User: The target is a Streptococcus PTS EIIA type-2 domain-containing protein: MSSDLIKKVFIGESFQEVKDVYRFLAEEIDASISQDLAKKLLVREQLANIQIDKQTVLPHLESSQLRQSQLLILRLAEPIKDWSETIKDIRLVICLALKTNEDRAVKEQIRGFMTKLAAAAYVEKLLTDSKANIEKML

The starting binder is a 118-residue nanobody: ELQLVESGGGLVQAGGSLTVSCAASGRLSIFYTLGWSRQAPGKERELVAVIDAFSDTYYADTVKGRFTISRDNAKNTLYLQMNSLKPEDTAMYYCAARYGGKGPYKYWGQGTQVTVSG

Predicted structure:
Amino acid sequence: MSSDLIKKVFIGESFQEVKDVYRFLAEEIDASISQDLAKKLLVREQLANIQIDKQTVLPHLESSQLRQSQLLILRLAEPIKDWSETIKDIRLVICLALKTNEDRAVKEQIRGFMTKLAAAAYVEKLLTDSKANIEKML
Amino acid sequence: ELQLVESGGGLVQAGGSLTVSCAASGRLSIFYTLGWSRQAPGKERELVAVIDAFSDTYYADTVKGRFTISRDNAKNTLYLQMNSLKPEDTAMYYCAARYGGKGPYKYWGQGTQVTVSG
């Protein structure tokens, strides 16, 4: 359990703007520190490129307050047309919340997932498949 | 599509230092694994340094202790600091990127020449 990546899948959520997406994700990661987590997501986006495919972003944060790293898959019911000045038409949000000084085994799970994201067919399944199937392929 | 452009190559004396840079023209996700490879005339391309999504680094034995790879995701730039340069370090240096920790590198720059004399 402590050597595993927590995985969560959300399908059909709707948001007006990116701040609402980050608030939702932060609350799902850890409601007790959600304001700090949402701020970290916003700050990290300003510092790094989070777009990984034409309709997909990968916001992320790292915090020593996390007890376990988490991977959250969020597929939007309606795309966010203007995610930022340079990021448009986002339908899929993949969030990584990383525990500081994470265990090798969990790092390997994350590396394995990131290797799968390199395949366009894998991203297409995340965009179109059922929640149950997505959960099995993480 | 990610495009990579190296710069900073040149002529340097043996024992000297040089930093080469690699600028990305597209947005560089922190989850790219980035690397430097080099190719000397008549030799196969060899991987010399890698930095992954967690900032874990790996070096070829021939450069350990002399070369340092780093990345600045805010500036979309990868660096290779080369110290204690030797004539055998003379090569065309290429930066490369892939997602994840396995598989061939998908994106390559056109290279920057490093020549070590003396």
């Amino acid at each position: 359990m402590s050597s595993d990546l927590i995985k969560k899948v959300f399908i059909g959520e709707s948001f007006q703007e990116v701040k609402d997406v980050y608030r939702f994700l932060a609350e799902e990661i850890d409601a007790s520190i959600s304001q700090d987590l949402a701020k970290k997501l916003l700050v990290r986006e300003q510092l790094a490129n989070i777009q990984i495919d034409k309709q997909t972003v990968l916001p992320h944060l790292e915090s020593s307050q996390l007890r376990q790293s988490q991977l959250l898959i969020l597929r939007l019911a309606e795309p966010i047309k203007d995610w930022s000045e340079t990021i448009k038409d986002i339908r899929l949000v993949i969030c990584l919340a990383l525990k500081t000084n994470e265990d090798r085994a969990v790092k390997e799970q994350i590396r394995g997932f990131m290797t799968k994201l390199a395949a366009a067919a894998y991203v297409e399944k995340l965009l179109t498949d059922s929640k149950a199937n997505i959960e099995k392929m993480l | 599509e990610l495009q990579l452009v190296e710069s900073g190559g040149g002529l340097v004396q043996a024992g000297g230092s040089l930093t080469v840079s690699c600028a990305a023209s597209g947005r560089l996700s922190i989850f790219y694994t980035l690397g430097w490879s080099r190719q000397a005339p008549g030799k196969e391309r060899e991987l010399v340094a890698v930095i992954d999504a967690f900032s874990d680094t790996y070096y070829a034995d021939t450069v350990k202790g002399r070369f340092t790879i780093s990345r600045d995701n805010a500036k979309n730039t990868l660096y290779l600091q080369m110290n204690s340069l030797k004539p055998e370090d003379t090569a065309m240096y290429y930066c490369a990127a892939r997602y994840g920790g396995k598989g061939p590198y998908k994106y390559w720059g056109q290279g920057t020449q490093v020549t070590v004399s003396g």

Where is the site?

Reply: It spans a helical surface that includes target Lys107, Ile110, Arg111, Met114, Thr115, Leu117 and Ala118, plus strand residue Leu98 and loop residues Ala48 to Ile52 and Leu58. Numbering runs sequentially along each chain, with no antibody scheme. Every structure and binding outcome here is computed, not measured.

User: How does the variant with lysine in place of binder Asp52 compare with the starting design in affinity?

Reply: It is predicted to fall short. The swap reverses a charge in CDR2, but neither design can be placed reliably on the target, so contacts cannot explain the drop.

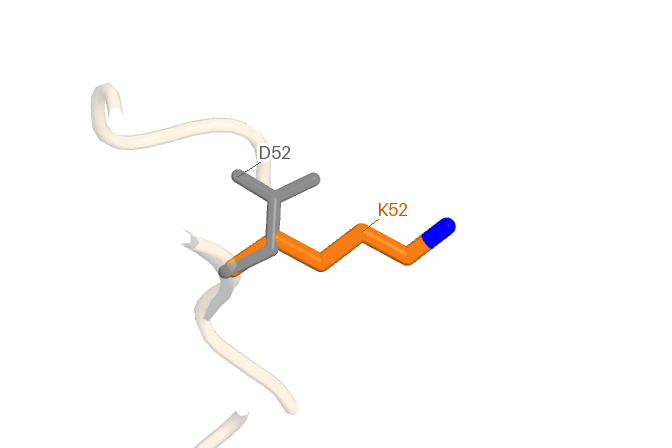
Lysine in place of Asp52, with the old binder overlaid on the new pose; close-ups show old side chains gray, new ones orange and target residues blue, though none is near enough here. Only one of the repeated predictions is pictured each time, with dashes for its possible hydrogen bonds; the text goes by what most predictions agree on, which may be fewer bonds.

User: With glutamate in place of Asp52, threonine in place of Gly100 and asparagine in place of Gly101, does the nanobody bind more tightly?

Reply: No; predicted binding is weaker. The CDR2 acid lengthens and CDR3 loses two flexible glycines. The pose remains uncertain, and no single swap can be blamed.

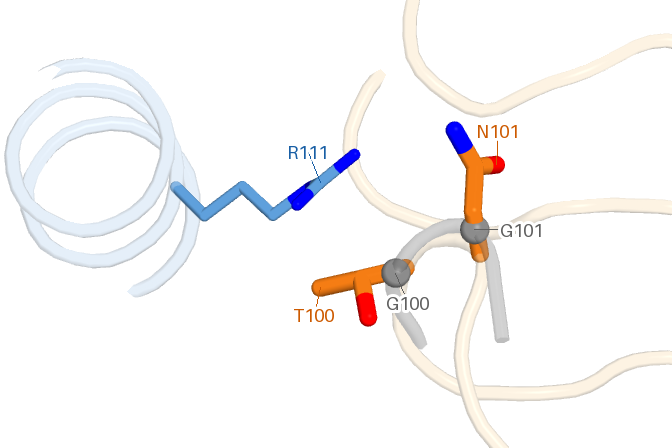
Threonine and asparagine in place of Gly100 and Gly101 near target Arg111, with the old binder overlaid on the new pose.

User: Does binding rise with alanine in place of both Phe54 and Gly100?

Reply: No, it is predicted to fall. CDR2 gives up an aromatic ring while CDR3 gains a methyl group, with no dependable pose to show what either does.

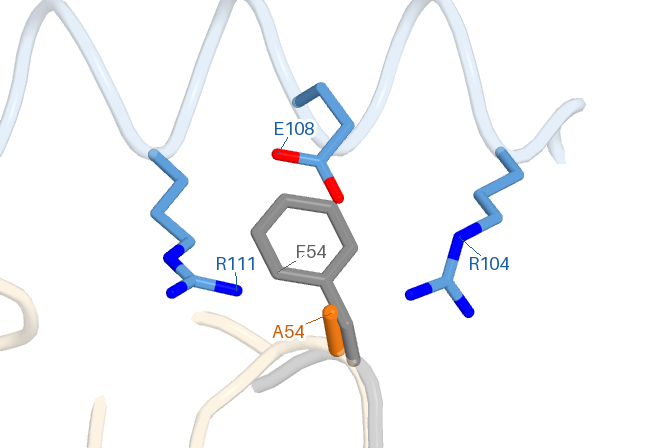
Alanine in place of Phe54 near target Arg104, Glu108 and Arg111, with the old binder overlaid on the new pose.

User: Would tryptophan in place of Phe54 and isoleucine in place of Tyr99 tighten or loosen the grip?

Reply: Loosen it, by prediction. The CDR2 ring grows and a CDR3 aromatic becomes aliphatic, but the contacts are unresolved. The starting design remains the current lead.

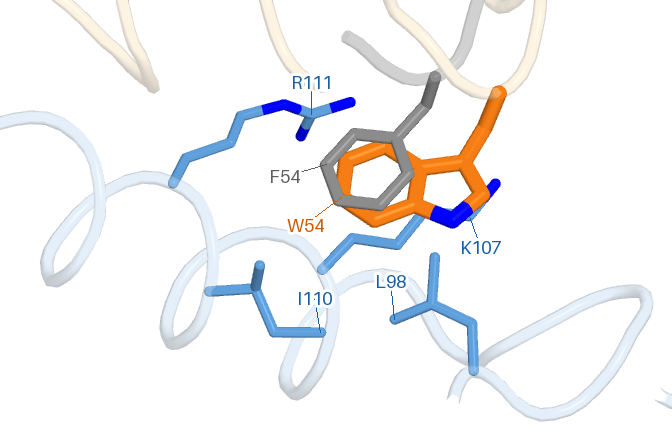
Tryptophan in place of Phe54 beside target Leu98, Lys107, Ile110 and Arg111.

User: How does isoleucine in place of Ala53, with leucine in place of Tyr58, compare with the current lead?

Reply: It outperforms it in predicted affinity, and both CDR2 swaps carry forward. A credible pose now emerges, in which binder Ile53 grazes target Ile110 and Met114, while binder Leu58 makes no lasting contact. A larger hydrophobic side chain at 53 plausibly suits that nonpolar patch, though the swaps' effects cannot be separated.

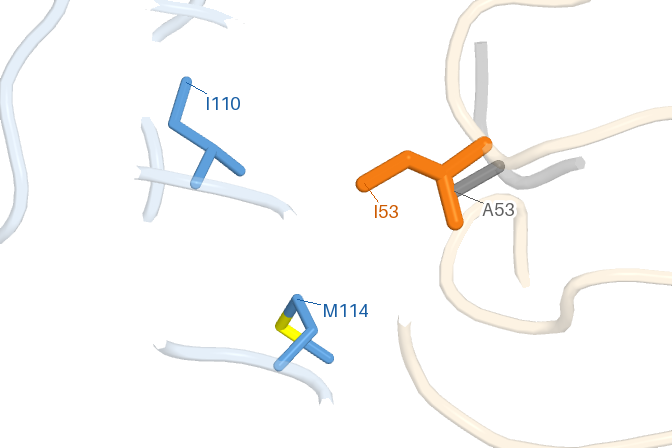
Isoleucine in place of Ala53 beside target Ile110 and Met114.

User: Is binding tighter with methionine in place of Leu28 and tyrosine in place of Phe54?

Reply: No; it is predicted to be far weaker, and the pose becomes uncertain. In the current lead, CDR1's Leu28 brushes target Ala48 and Asn49, while Phe54 nestles against target Leu98, Lys107, Ile110 and Arg111. An added hydroxyl may be costly to bury there, although the methionine could also contribute.

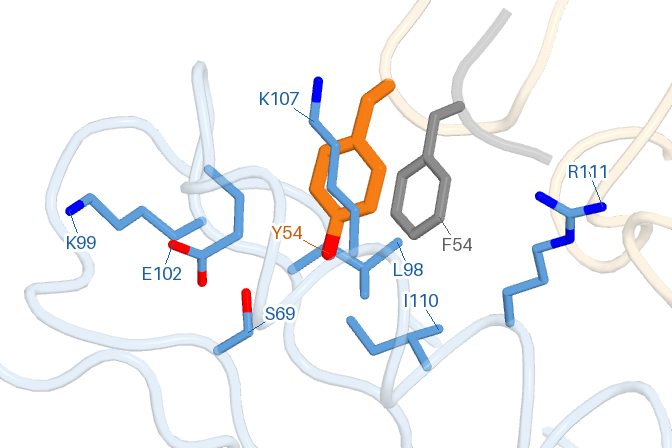
Tyrosine in place of Phe54 among target residues including Leu98, Lys107, Ile110 and Arg111.

User: Determine whether binding rises with isoleucine in place of Arg27 and tyrosine in place of Asp52.

Reply: No, computed binding falls sharply. In the current lead, CDR1's Arg27 hydrogen-bonds to the backbone of target Glu45 and Gln46 and lies along Gln46 to Asn49. Binder Asp52 forms a salt bridge with target Arg111. Isoleucine's side chain cannot hydrogen-bond and tyrosine lacks the charge, which may be why this variant finds no clear pose.

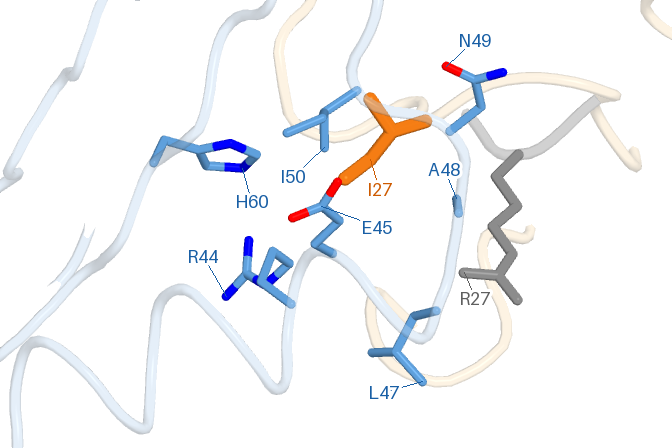
Isoleucine in place of Arg27 near target residues including Glu45, Leu47, Ala48 and Asn49.

User: Would proline in place of Leu28, isoleucine in place of Ser29 and arginine in place of Gly101 tighten or loosen the grip?

Reply: Loosen it greatly, the prediction says, leaving no trustworthy pose. The original CDR1 pair only skims target Ala48 and Asn49, while Gly101's backbone hydrogen-bonds to target Thr115. Proline might distort CDR1, or arginine might crowd the helix near the like-charged target Arg111.

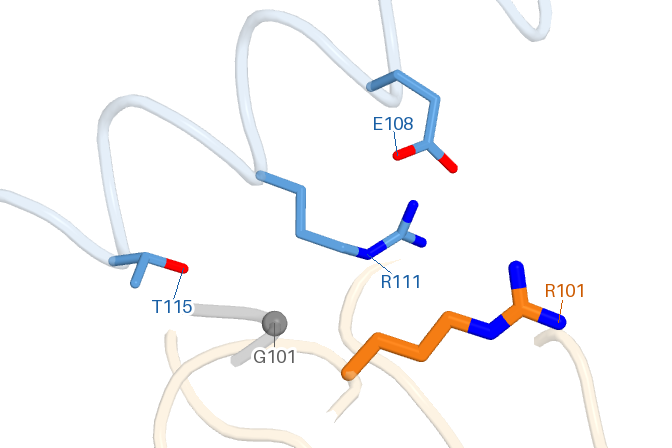
Arginine in place of Gly101 near target Glu108, Arg111 and Thr115.

User: How does threonine in place of Lys102, with tyrosine in place of Lys106, compare with the current lead?

Reply: It falls far short in modelled affinity, and its placement is unreliable. Both lysines sit in CDR3, where Lys102 hydrogen-bonds through its backbone to target Thr115 and Lys106 just reaches target Ala118. Those modest contacts do not explain so large a loss.

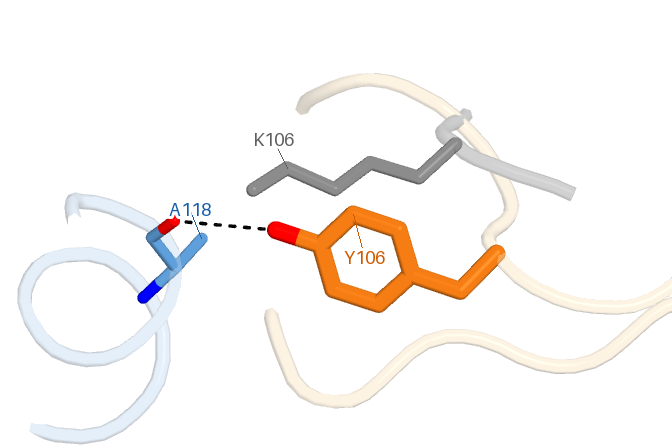
Tyrosine in place of Lys106 near target Ala118.

User: Does the variant with leucine in place of Phe31 bind more tightly?

Reply: No, predicted binding is essentially unchanged, so the current lead stays. In CDR1, Phe31 rests against target Leu58, His60 and Met114. Leucine keeps the Leu58 and Met114 contacts, suggesting that a hydrophobic side chain suffices without the ring.

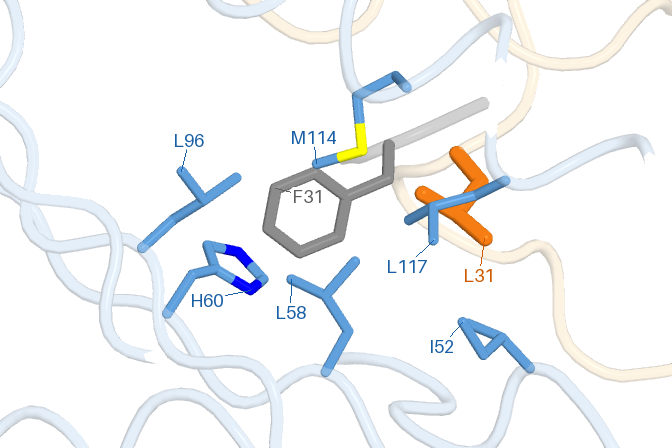
Leucine in place of Phe31 among target residues including Leu58, His60 and Met114.

User: Does binding rise with serine in place of Arg27?

Reply: No, it is expected to fall. Serine touches target Ala48 and shares a backbone hydrogen bond with Asn49, but arginine's bonds to target Glu45 and Gln46 disappear. The pose shifts: binder Ile30 trades target His60 for Ile50, Ile52 and Leu58, and binder Phe31 leaves target Leu58 and Met114. Arginine's reach seems to help anchor CDR1.

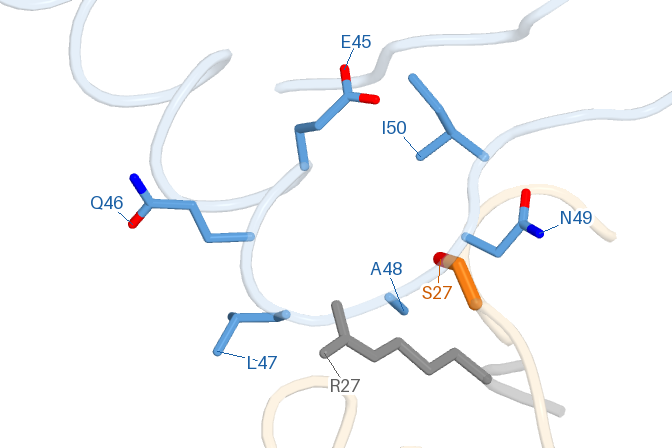
Serine in place of Arg27 beside target Glu45 through Ile50.

User: Would asparagine in place of Leu28, leucine in place of Phe31 and valine in place of Tyr99 tighten or loosen the grip?

Reply: Tighten it, by prediction, making this the current lead. Where Leu28 made only glancing contact, Asn28 hydrogen-bonds to target Arg44 and the backbones of Gln51 and Leu58, and leans on Ile50. Leu31 now meets target Ile52 and Leu117, while Val99 sits against target Thr115 and Ala118 instead of tyrosine's partner, Ile52.

The pose shifts too. Binder Arg27 gains a bond to target Ile52's backbone, and framework Asn73 one to target Arg44, while Phe54 loses target Leu98 and Gly101 loses target Thr115. A polar residue at 28 may suit the target's loop, but the gain belongs to the swaps jointly.

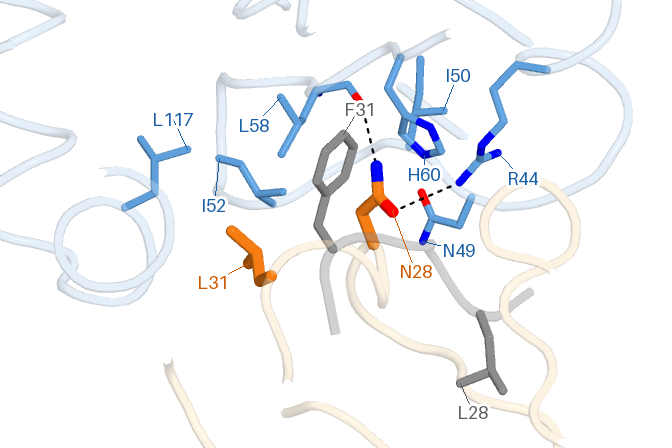
Leucine in place of Phe31 and asparagine in place of Leu28 near target residues including Arg44, Ile50, Ile52 and Leu117.

User: How does the variant with isoleucine in place of Leu31, arginine in place of Asp52 and histidine in place of Gly100 compare?

Reply: Its predicted affinity falls far below the current lead's, with no settled pose. Before the swaps, Leu31 contacts target Ile52 and Leu117, Gly100 grazes target Thr115, and Asp52 pairs with target Arg111. Turning that salt bridge into repulsion is a likely cause, though not an isolated one.

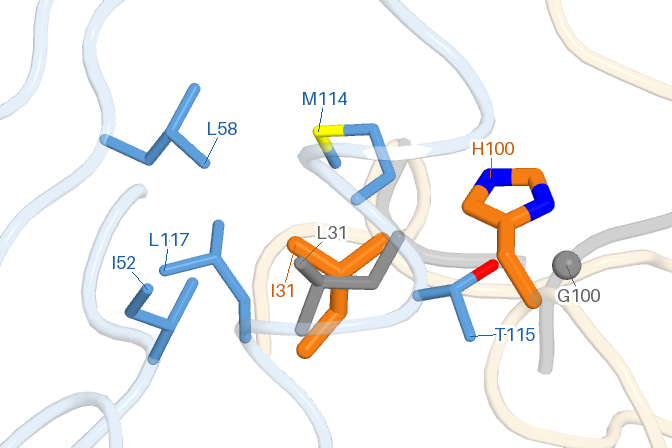
Isoleucine in place of Leu31 and histidine in place of Gly100 near target Ile52, Leu58, Met114, Thr115 and Leu117.

User: Is binding tighter with tyrosine in place of Arg27, histidine in place of Ile30 and glutamate in place of Phe54?

Reply: No; modelled binding is much weaker and the pose is doubtful. In the current lead, Arg27 bonds to target Ile52's backbone, CDR1's Ile30 presses against target Leu58 and His60, and Phe54 covers target Lys107, Ile110 and Arg111. Losing arginine while making two hydrophobic contacts polar probably undermines both loops.

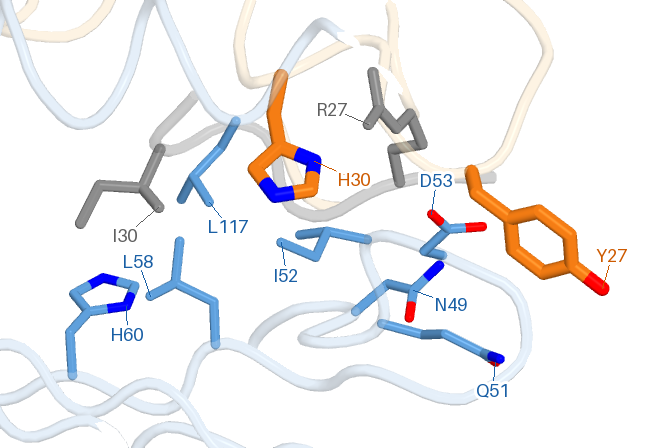
Tyrosine in place of Arg27 and histidine in place of Ile30 near target residues including Ile52, Leu58 and His60.

User: Determine whether binding rises with alanine in place of Gly100.

Reply: Yes, predicted binding rises greatly, and the swap is kept. Glycine only brushes target Thr115, whereas alanine lies against target Arg111. CDR1 also rearranges: Arg27 reaches target Leu117's backbone and Ala118, while Asn28 bonds to target Asn49's backbone, giving up Arg44, Ile50 and its backbone-to-backbone bond with Gln51.

The methyl may fill a small gap and stiffen CDR3. The same swap fares poorly alongside alanine in place of Phe54 in the starting design, so its benefit probably depends on the surrounding interface.

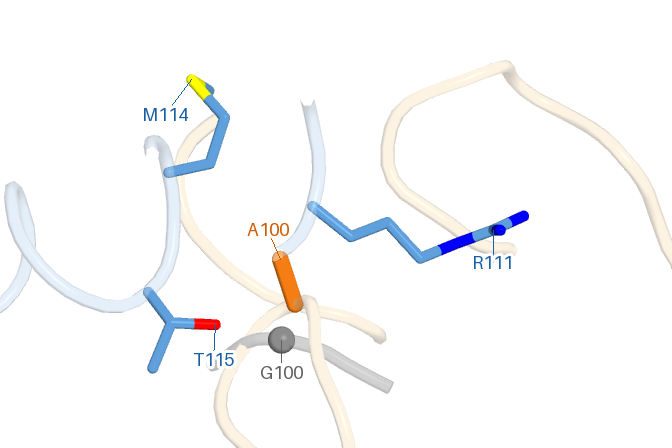
Alanine in place of Gly100 beside target Arg111, Met114 and Thr115.

User: Which design is best overall?

Reply: That last variant, predicted to bind far better than the start, with a confidently modelled interface. It carries Asn28, Leu31, Ile53, Leu58, Val99 and Ala100: ELQLVESGGGLVQAGGSLTVSCAASGRNSILYTLGWSRQAPGKERELVAVIDIFSDTLYADTVKGRFTISRDNAKNTLYLQMNSLKPEDTAMYYCAARVAGKGPYKYWGQGTQVTVSG

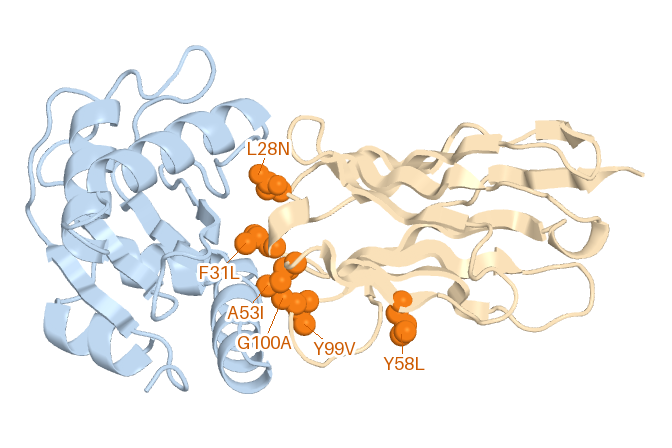
The whole final complex, with the target pale blue, the binder pale orange and side chains that differ from the start as orange spheres.

User: What does this target want from a binder?

Reply: The predictions favor hydrophobic packing flanked by acids in CDR2. Ile53 meets target Arg111 and Met114, Phe54 meets target Leu98, Lys107, Ile110 and Arg111, and Asp52 and Asp56 form salt bridges with target Arg111 and Lys107 respectively. In CDR3 they favor compact residues, with Val99 and Gly101 at target Thr115 and Ala100 at target Arg111.

In CDR1, they favor Arg27 and Asn28 for hydrogen bonds to the target's backbone, and Ile30, Leu31 and Tyr32 for covering target Ile52, Leu117 and Ala118. Framework Asn73 adds a backbone bond to target Asn49.

They disfavor shortening Arg27 to serine. Variants replacing Asp52, Phe54, Gly101 or the CDR3 lysines also lose predicted affinity, although among these only the charge reversal at Asp52 is tested alone.